# Stepwise replacements in a minibinder against 4-carboxymuconolactone decarboxylase

The target is bacterial 4-carboxymuconolactone decarboxylase.

Target sequence: MEQSERLRAAYAMRRAMLGDAYVDSATGDTDEISQQFQDHITAQAWGVWTREGVLSTRDRSLLVMAMTAALGRMEEFRLHAGSAPRTGVSDAEIDELLFQVAAYCGAPAAISARRAVKALRAERDGV

Starting binder sequence: SSSDSDNDARFRALLIIAKPYGEEVVEAVRQRREEVRSSSDGEASEEENDAFFNELQERIQRKQRESQ

Backbone model:
Amino acid sequence: MEQSERLRAAYAMRRAMLGDAYVDSATGDTDEISQQFQDHITAQAWGVWTREGVLSTRDRSLLVMAMTAALGRMEEFRLHAGSAPRTGVSDAEIDELLFQVAAYCGAPAAISARRAVKALRAERDGV
Amino acid sequence: SSSDSDNDARFRALLIIAKPYGEEVVEAVRQRREEVRSSSDGEASEEENDAFFNELQERIQRKQRESQ
Repeated sequence: MEQSERLRAAYAMRRAMLGDAYVDSATGDTDEISQQFQDHITAQAWGVWTREGVLSTRDRSLLVMAMTAALGRMEEFRLHAGSAPRTGVSDAEIDELLFQVAAYCGAPAAISARRAVKALRAERDGV
Repeated sequence: SSSDSDNDARFRALLIIAKPYGEEVVEAVRQRREEVRSSSDGEASEEENDAFFNELQERIQRKQRESQ
């Protein structure tokens, strides 16, 4: 696959997983260096989702949520938890993931992630 | 031409998304891709094209959840 084809595939996956509105906002700066940065990040972070292999988009979403929670990257955790309907992750699976995070990454990480999940669900449900 | 390449990339992403839901769902995506290719050219606006792919993705995810 040519490099431009790989970049197109990475952007297509990013939009499928995060939604067009988010990606339009994240790529809204039109200057050359901002475009280069977005292309670089997208190729790295989302190109991996286009690999043919045994990990589904559901699997990759759960892994990213666990990794971002463990690293304390709550903005990225929130983004991926919010994208769950697009990646194939259920509410019940996120609830179970929070127990995995608590067991292996510590209670503070799990409590922070749980707060983000509750806030996202409250926004979704209109409360 | 770049629209054709973008659409190909988007269909490839849908095939990846569909894979865990079984071959029937994957084949439905393939059939839809062939229908788009064999119909007339893409005179749809960018917004109409985006809506098409987003609706197809939502149908894949919803249909599979309902059948499970």

All structures and outcomes here are computational predictions, not experimental measurements.

## Step 1: S5->D + E46->S + Q64->R

S5->D + E46->S + Q64->R is expected to help. In binder helix 3, Q64 has no lasting contact with the target, whereas the longer R64 hydrogen-bonds to the backbone of target G88. In helix 1, D5 rests against target R8 as serine did, now with a complementary charge. Position 46 stays clear of the target. The new hydrogen bond is a plausible source of the gain, though the replacements are not tested separately. This variant becomes the reference, the design that subsequent steps modify and are compared with.

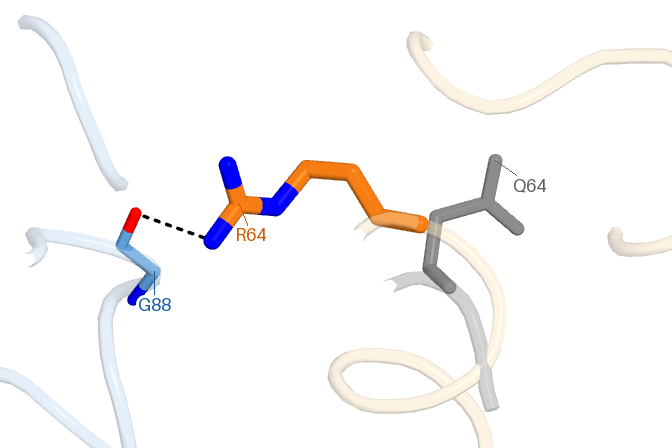
Q64->R beside target G88, with the old side chain in gray, the new one in orange and target residues in blue. Only one of the repeated predictions is pictured each time, with dashes for its possible hydrogen bonds; the description keeps to bonds found in a majority of the models.

## Step 2: R37->E + F53->R + N54->D

With R37->E + F53->R + N54->D, the modelled interface improves. F53 in helix 3 was unengaged, but R53 lies against target A16 and R86 and hydrogen-bonds to their backbones, as binder Q57 ceases to do. D54 trades asparagine's hydrogen bonds to target D20 and R86 for a salt bridge with R86, a natural pairing of opposite charges. Position 37, in helix 2, stays out of contact. All three replacements enter the reference, with their individual shares unknown.

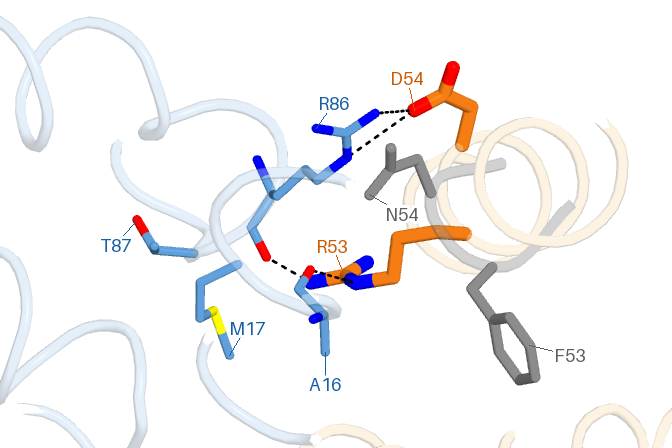
F53->R + N54->D near target A16, M17, R86 and T87, with the old binder overlaid on the new pose.

## Step 3: A9->K + I16->T + I17->V

A9->K + I16->T + I17->V is expected to be a much weaker binder. K9 extends its contacts from target R8 to E5 and A9, but both helix 1 isoleucines shrink. T16 keeps target M13 while losing T50 and E52, and V17 loses M13 and only grazes M17 and R86. Reduced nonpolar contact is a likely cost, although lysine beside target R8 may also contribute. The reference is unchanged.

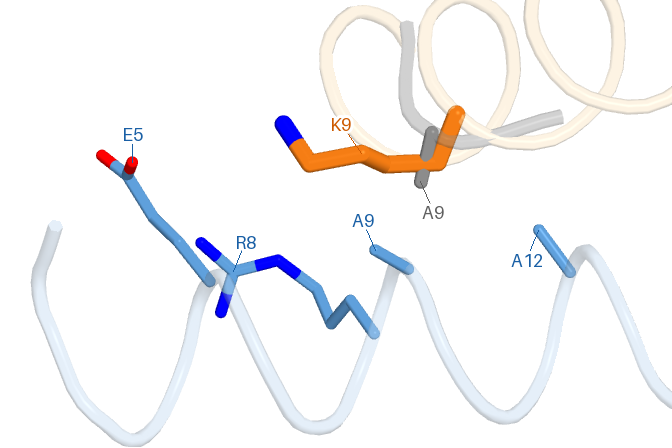
A9->K with target E5, R8, A9 and A12.

## Step 4: R59->F

R59->F leaves the modelled interaction about the same. Neither side chain at this helix 3 position engages the target, which probably explains why so different a chemistry matters so little. R59 stays.

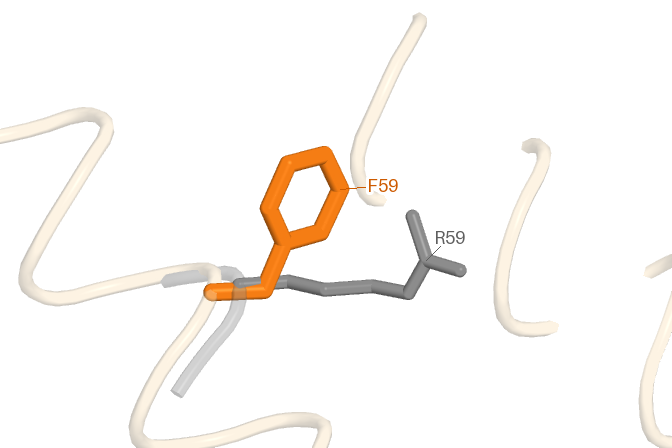
R59->F, with no target residue near enough to be drawn.

## Step 5: R53->L

R53->L is strongly favored by the calculation. Leucine gives up arginine's backbone hydrogen bonds but still sits against target A16 and R86. Helix 1 also shifts its contacts: binder L14 meets target A16, I17 exchanges target M17 for T57, and Y21 hydrogen-bonds to the backbone of target T87.

A compact nonpolar side chain plausibly suits the methyl group of A16 and the aliphatic stretch of R86, and it removes a positive charge from beside that arginine. Because this replacement is made alone, the gain can be assigned to it. L53 joins the reference.

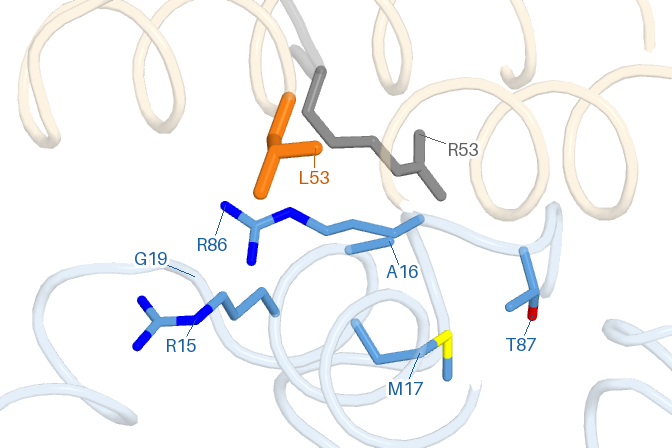
R53->L among target R15, A16, M17, G19, R86 and T87.

## Step 6: I17->Q + L53->V + I60->D

I17->Q + L53->V + I60->D is expected to hurt badly. No reliable binding arrangement emerges, so only the former contacts can guide interpretation. I17 lay against target M13 and T57, L53 against A16 and R86, and I60 brushed R86, T87 and G88. Making two of these side chains polar and shortening the other probably strips away too much hydrophobic surface. The variant is dropped.

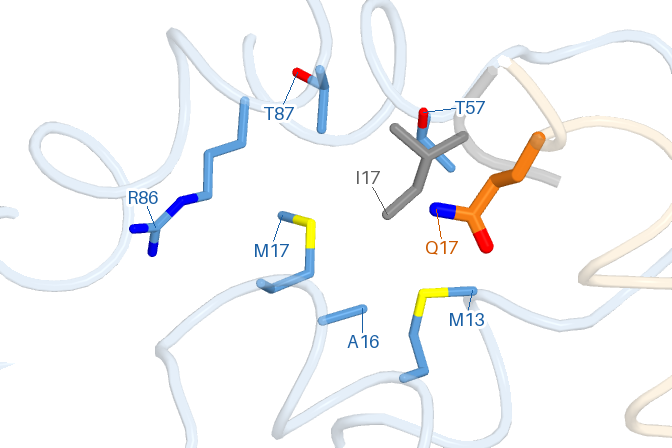
I17->Q overlaid on the reference pose, near target M13, A16, M17, T57, R86 and T87.

## Step 7: P20->I

After P20->I, the modelled interface deteriorates sharply, and the binder cannot be placed with confidence. P20 only skims target S56, so its contacts do not explain the loss. Proline may instead shape the end of helix 1 in a way isoleucine cannot. P20 is retained.

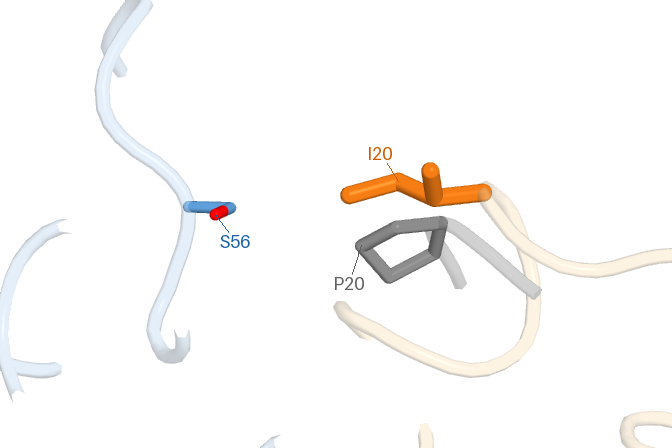
P20->I overlaid on the reference pose, beside target S56.

## Step 8: A13->S + I16->W + Y21->K

A13->S + I16->W + Y21->K is strongly disfavored by the calculation, which finds no dependable pose. In the reference, binder A13 nestles against target A12 and M13, I16 touches M13 and T50, and Y21 leans on T87 while hydrogen-bonding to its backbone. Added polarity at 13, crowding at 16 or loss of the ring at 21 could each be responsible. None of these replacements is kept.

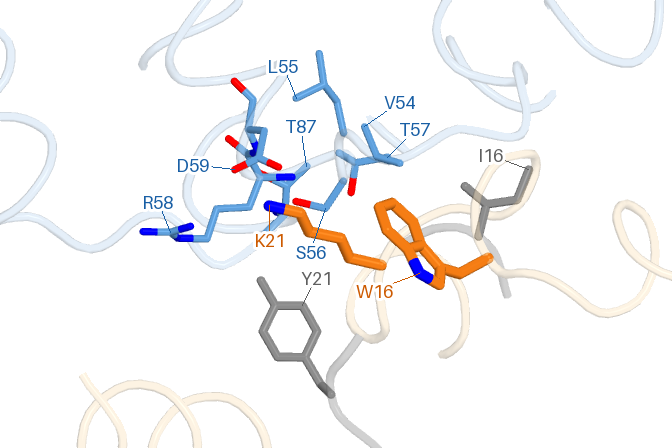
I16->W + Y21->K overlaid on the reference pose, with target V54 through D59 and T87.

## Step 9: L14->W + I17->S + R64->N

L14->W + I17->S + R64->N is predicted to bind far more weakly, and its placement is uncertain. Tryptophan may be too large where L14 met target A16, and serine offers little to cover target M13 and T57. R64 had both hydrogen-bonded to the backbone of target G88 and formed a salt bridge with E93, despite the like charge of nearby R58. Short, neutral asparagine cannot supply that bridge. The reference stands.

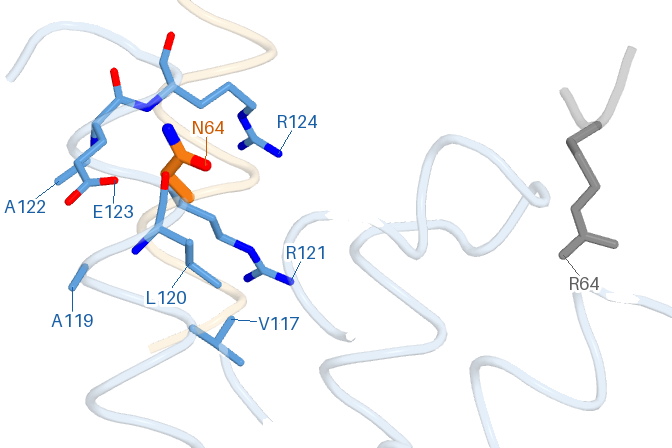
R64->N overlaid on the reference pose, with target V117 and A119 through R124.

## Step 10: D54->V

D54->V is expected to make little difference. The salt bridge to target R86 disappears and valine finds no partner, while binder I17 gains contact with target A16 and M17. Either the bridge is worth little, as is common for exposed ion pairs, or the added contacts offset its loss. D54 remains.

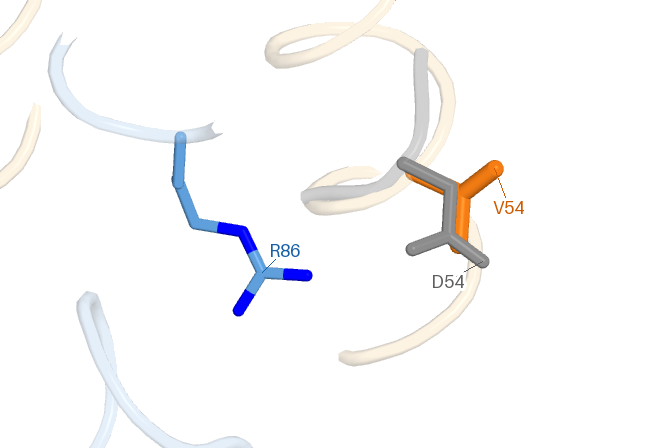
D54->V next to target R86.

## Step 11: D5->R + L53->F + D54->Q

With D5->R + L53->F + D54->Q, the modelled interaction gets much weaker. R5 puts a positive charge beside target R8, F53 loses leucine's contacts with target A16 and R86, and Q54 scarcely reaches R86. Binder L14 and I17 also lose target A16 and M13, respectively. Since step 10 tolerates removal of the salt bridge, suspicion falls more on positions 5 and 53. The variant is set aside.

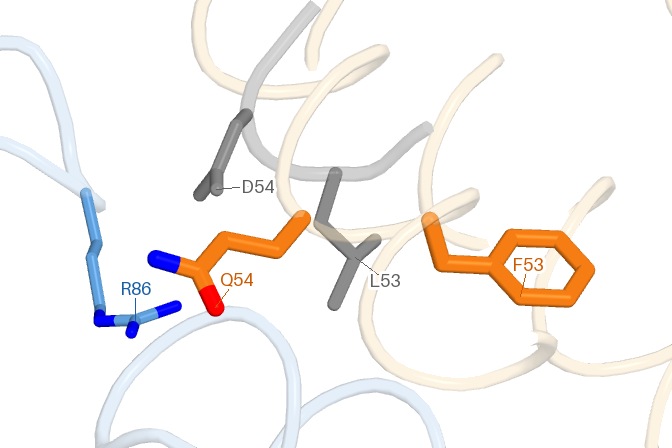
L53->F + D54->Q near target R86, with the old binder overlaid on the new pose.

## Step 12: A13->F + I17->T + S46->T

A13->F + I17->T + S46->T is heavily disfavored by the calculation, which yields no trustworthy complex. Phenylalanine may not fit where alanine met target A12 and M13, and threonine reduces the nonpolar bulk at 17. In the reference, S46 touches target D20 and hydrogen-bonds to D24, so branching there could matter too. The reference is kept.

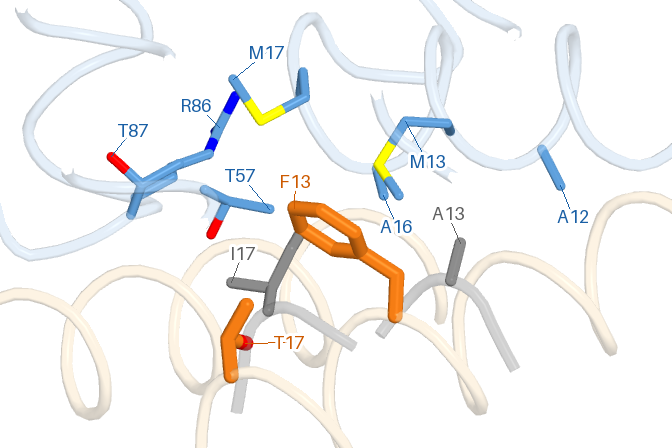
A13->F + I17->T overlaid on the reference pose, near target A12, M13, A16, M17, T57, R86 and T87.

## Step 13: S46->N

S46->N is expected to hurt considerably. Like serine, asparagine in this helix 3 position touches target D20 and hydrogen-bonds to D24, so the contacts leave the result unexplained. Serine may simply fit this spot better. S46 stays.

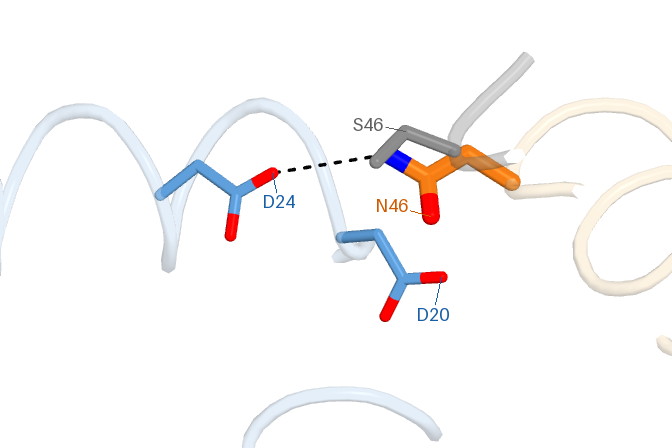
S46->N facing target D20 and D24.

## Step 14: D5->W + S46->Y + Q61->Y

D5->W + S46->Y + Q61->Y is expected to be a weaker binder. W5 still touches target R8 but lacks the complementary charge, and Y46 lies across target D20 and D24, preserving the hydrogen bond to D24. In helix 3, Y61 contacts target P85 and G88 and keeps glutamine's hydrogen bond to the V89 backbone, but loses the one to P85. The rings apparently bring too little to these largely polar sites, and they are not adopted.

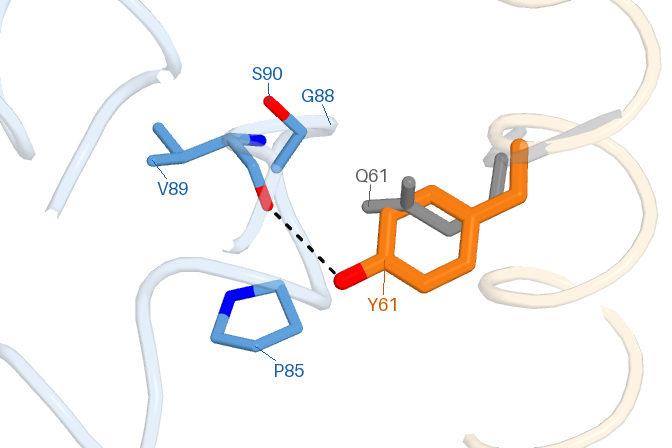
Q61->Y with target P85, G88, V89 and S90.

## Step 15: I16->Y

For I16->Y, the calculation shows no clear preference. Tyrosine keeps target M13, exchanges T50 for E52 and T57, and hydrogen-bonds to R60 and the L55 backbone. Meanwhile, binder I17 loses target M13. Gains and losses may cancel, and there is evidently room for a ring at 16. The reference keeps isoleucine.

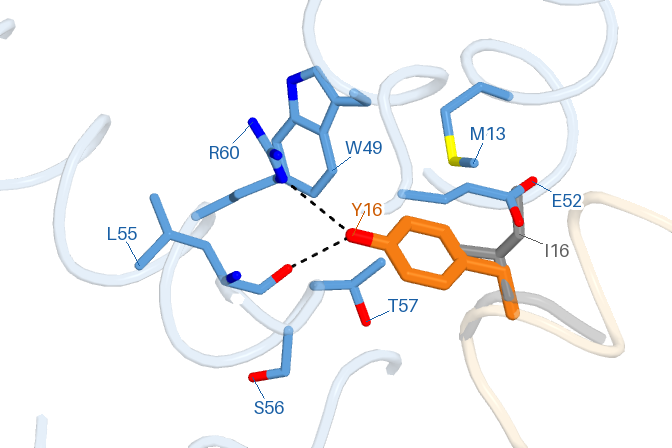
I16->Y among target M13, W49, E52, L55, S56, T57 and R60.

## Step 16: D6->T + D50->S + L53->H

With D6->T + D50->S + L53->H, the modelled interface deteriorates greatly. T6 forfeits a salt bridge with target R8. S50 hydrogen-bonds to target R86 and removes a like charge near D20, but loses aspartate's hydrogen bonds to the D20 and A21 backbones. H53 still touches target A16 and R86 and hydrogen-bonds to the R86 backbone, yet the helix 1 contacts gained in step 5 vanish. This fits a preference for leucine, though the other replacements may share the blame. The variant is not carried forward.

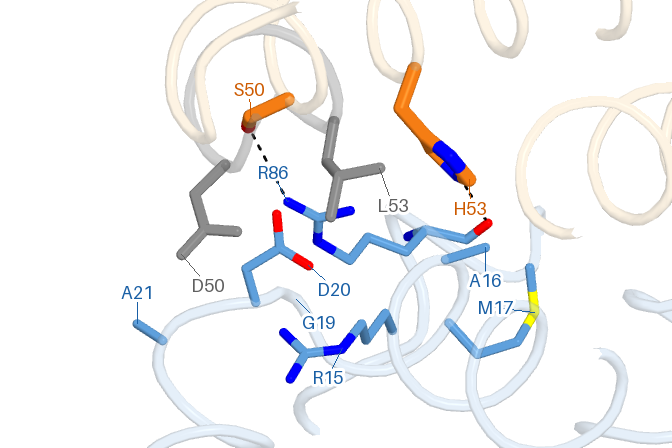
L53->H + D50->S near target R15, A16, M17, G19, D20, A21 and R86.

## The resulting design

The best design is the reference from step 5, carrying S5->D + R37->E + E46->S + F53->L + N54->D + Q64->R. It is expected to be a much stronger binder than the starting design, and its interface is predicted with confidence.

Final binder sequence: SSSDDDNDARFRALLIIAKPYGEEVVEAVRQRREEVESSSDGEASSEENDAFLDELQERIQRKRRESQ

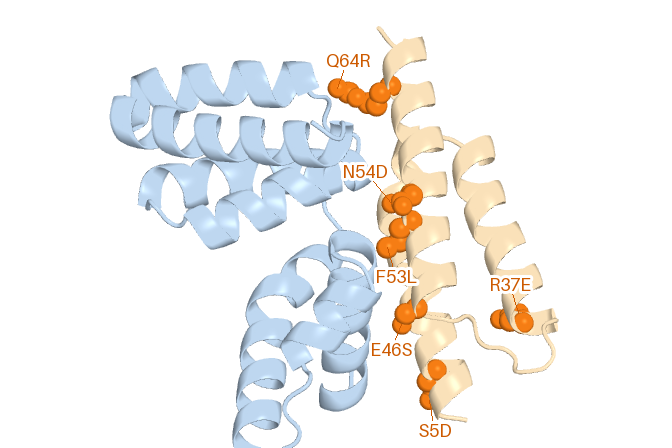
The whole final complex, with the target in pale blue, the binder in pale orange and side chains that differ from the start as orange spheres.

## What this target wants from a binder

The predictions favor a nonpolar center built from binder helices 1 and 3. The clearest evidence is for leucine at 53, against target A16 and R86. Beside it, binder A13, L14, I16 and I17 cover target A12, M13, A16, T50 and T57, while Y21 meets T87. Every variant replacing binder A13 or I17 fares much worse, though always in combination with other replacements. Position 16 accepts isoleucine or tyrosine.

Around this center, the favored design places aspartates at 5 and 6 near target R8, a small serine at 46 by target D24, and D50 and Q61 against the target backbone. Its long R64 reaches target G88 and E93. Of these, only S46 is tested alone. Positions 54 and 59 each tolerate a hydrophobic replacement without benefit.

The calculations argue against isoleucine at 20, asparagine at 46 and arginine in place of L53. More tentatively, they discourage smaller or polar side chains at 17 and positive charges beside target R8. Throughout, an added hydrogen bond does not by itself signal stronger predicted binding.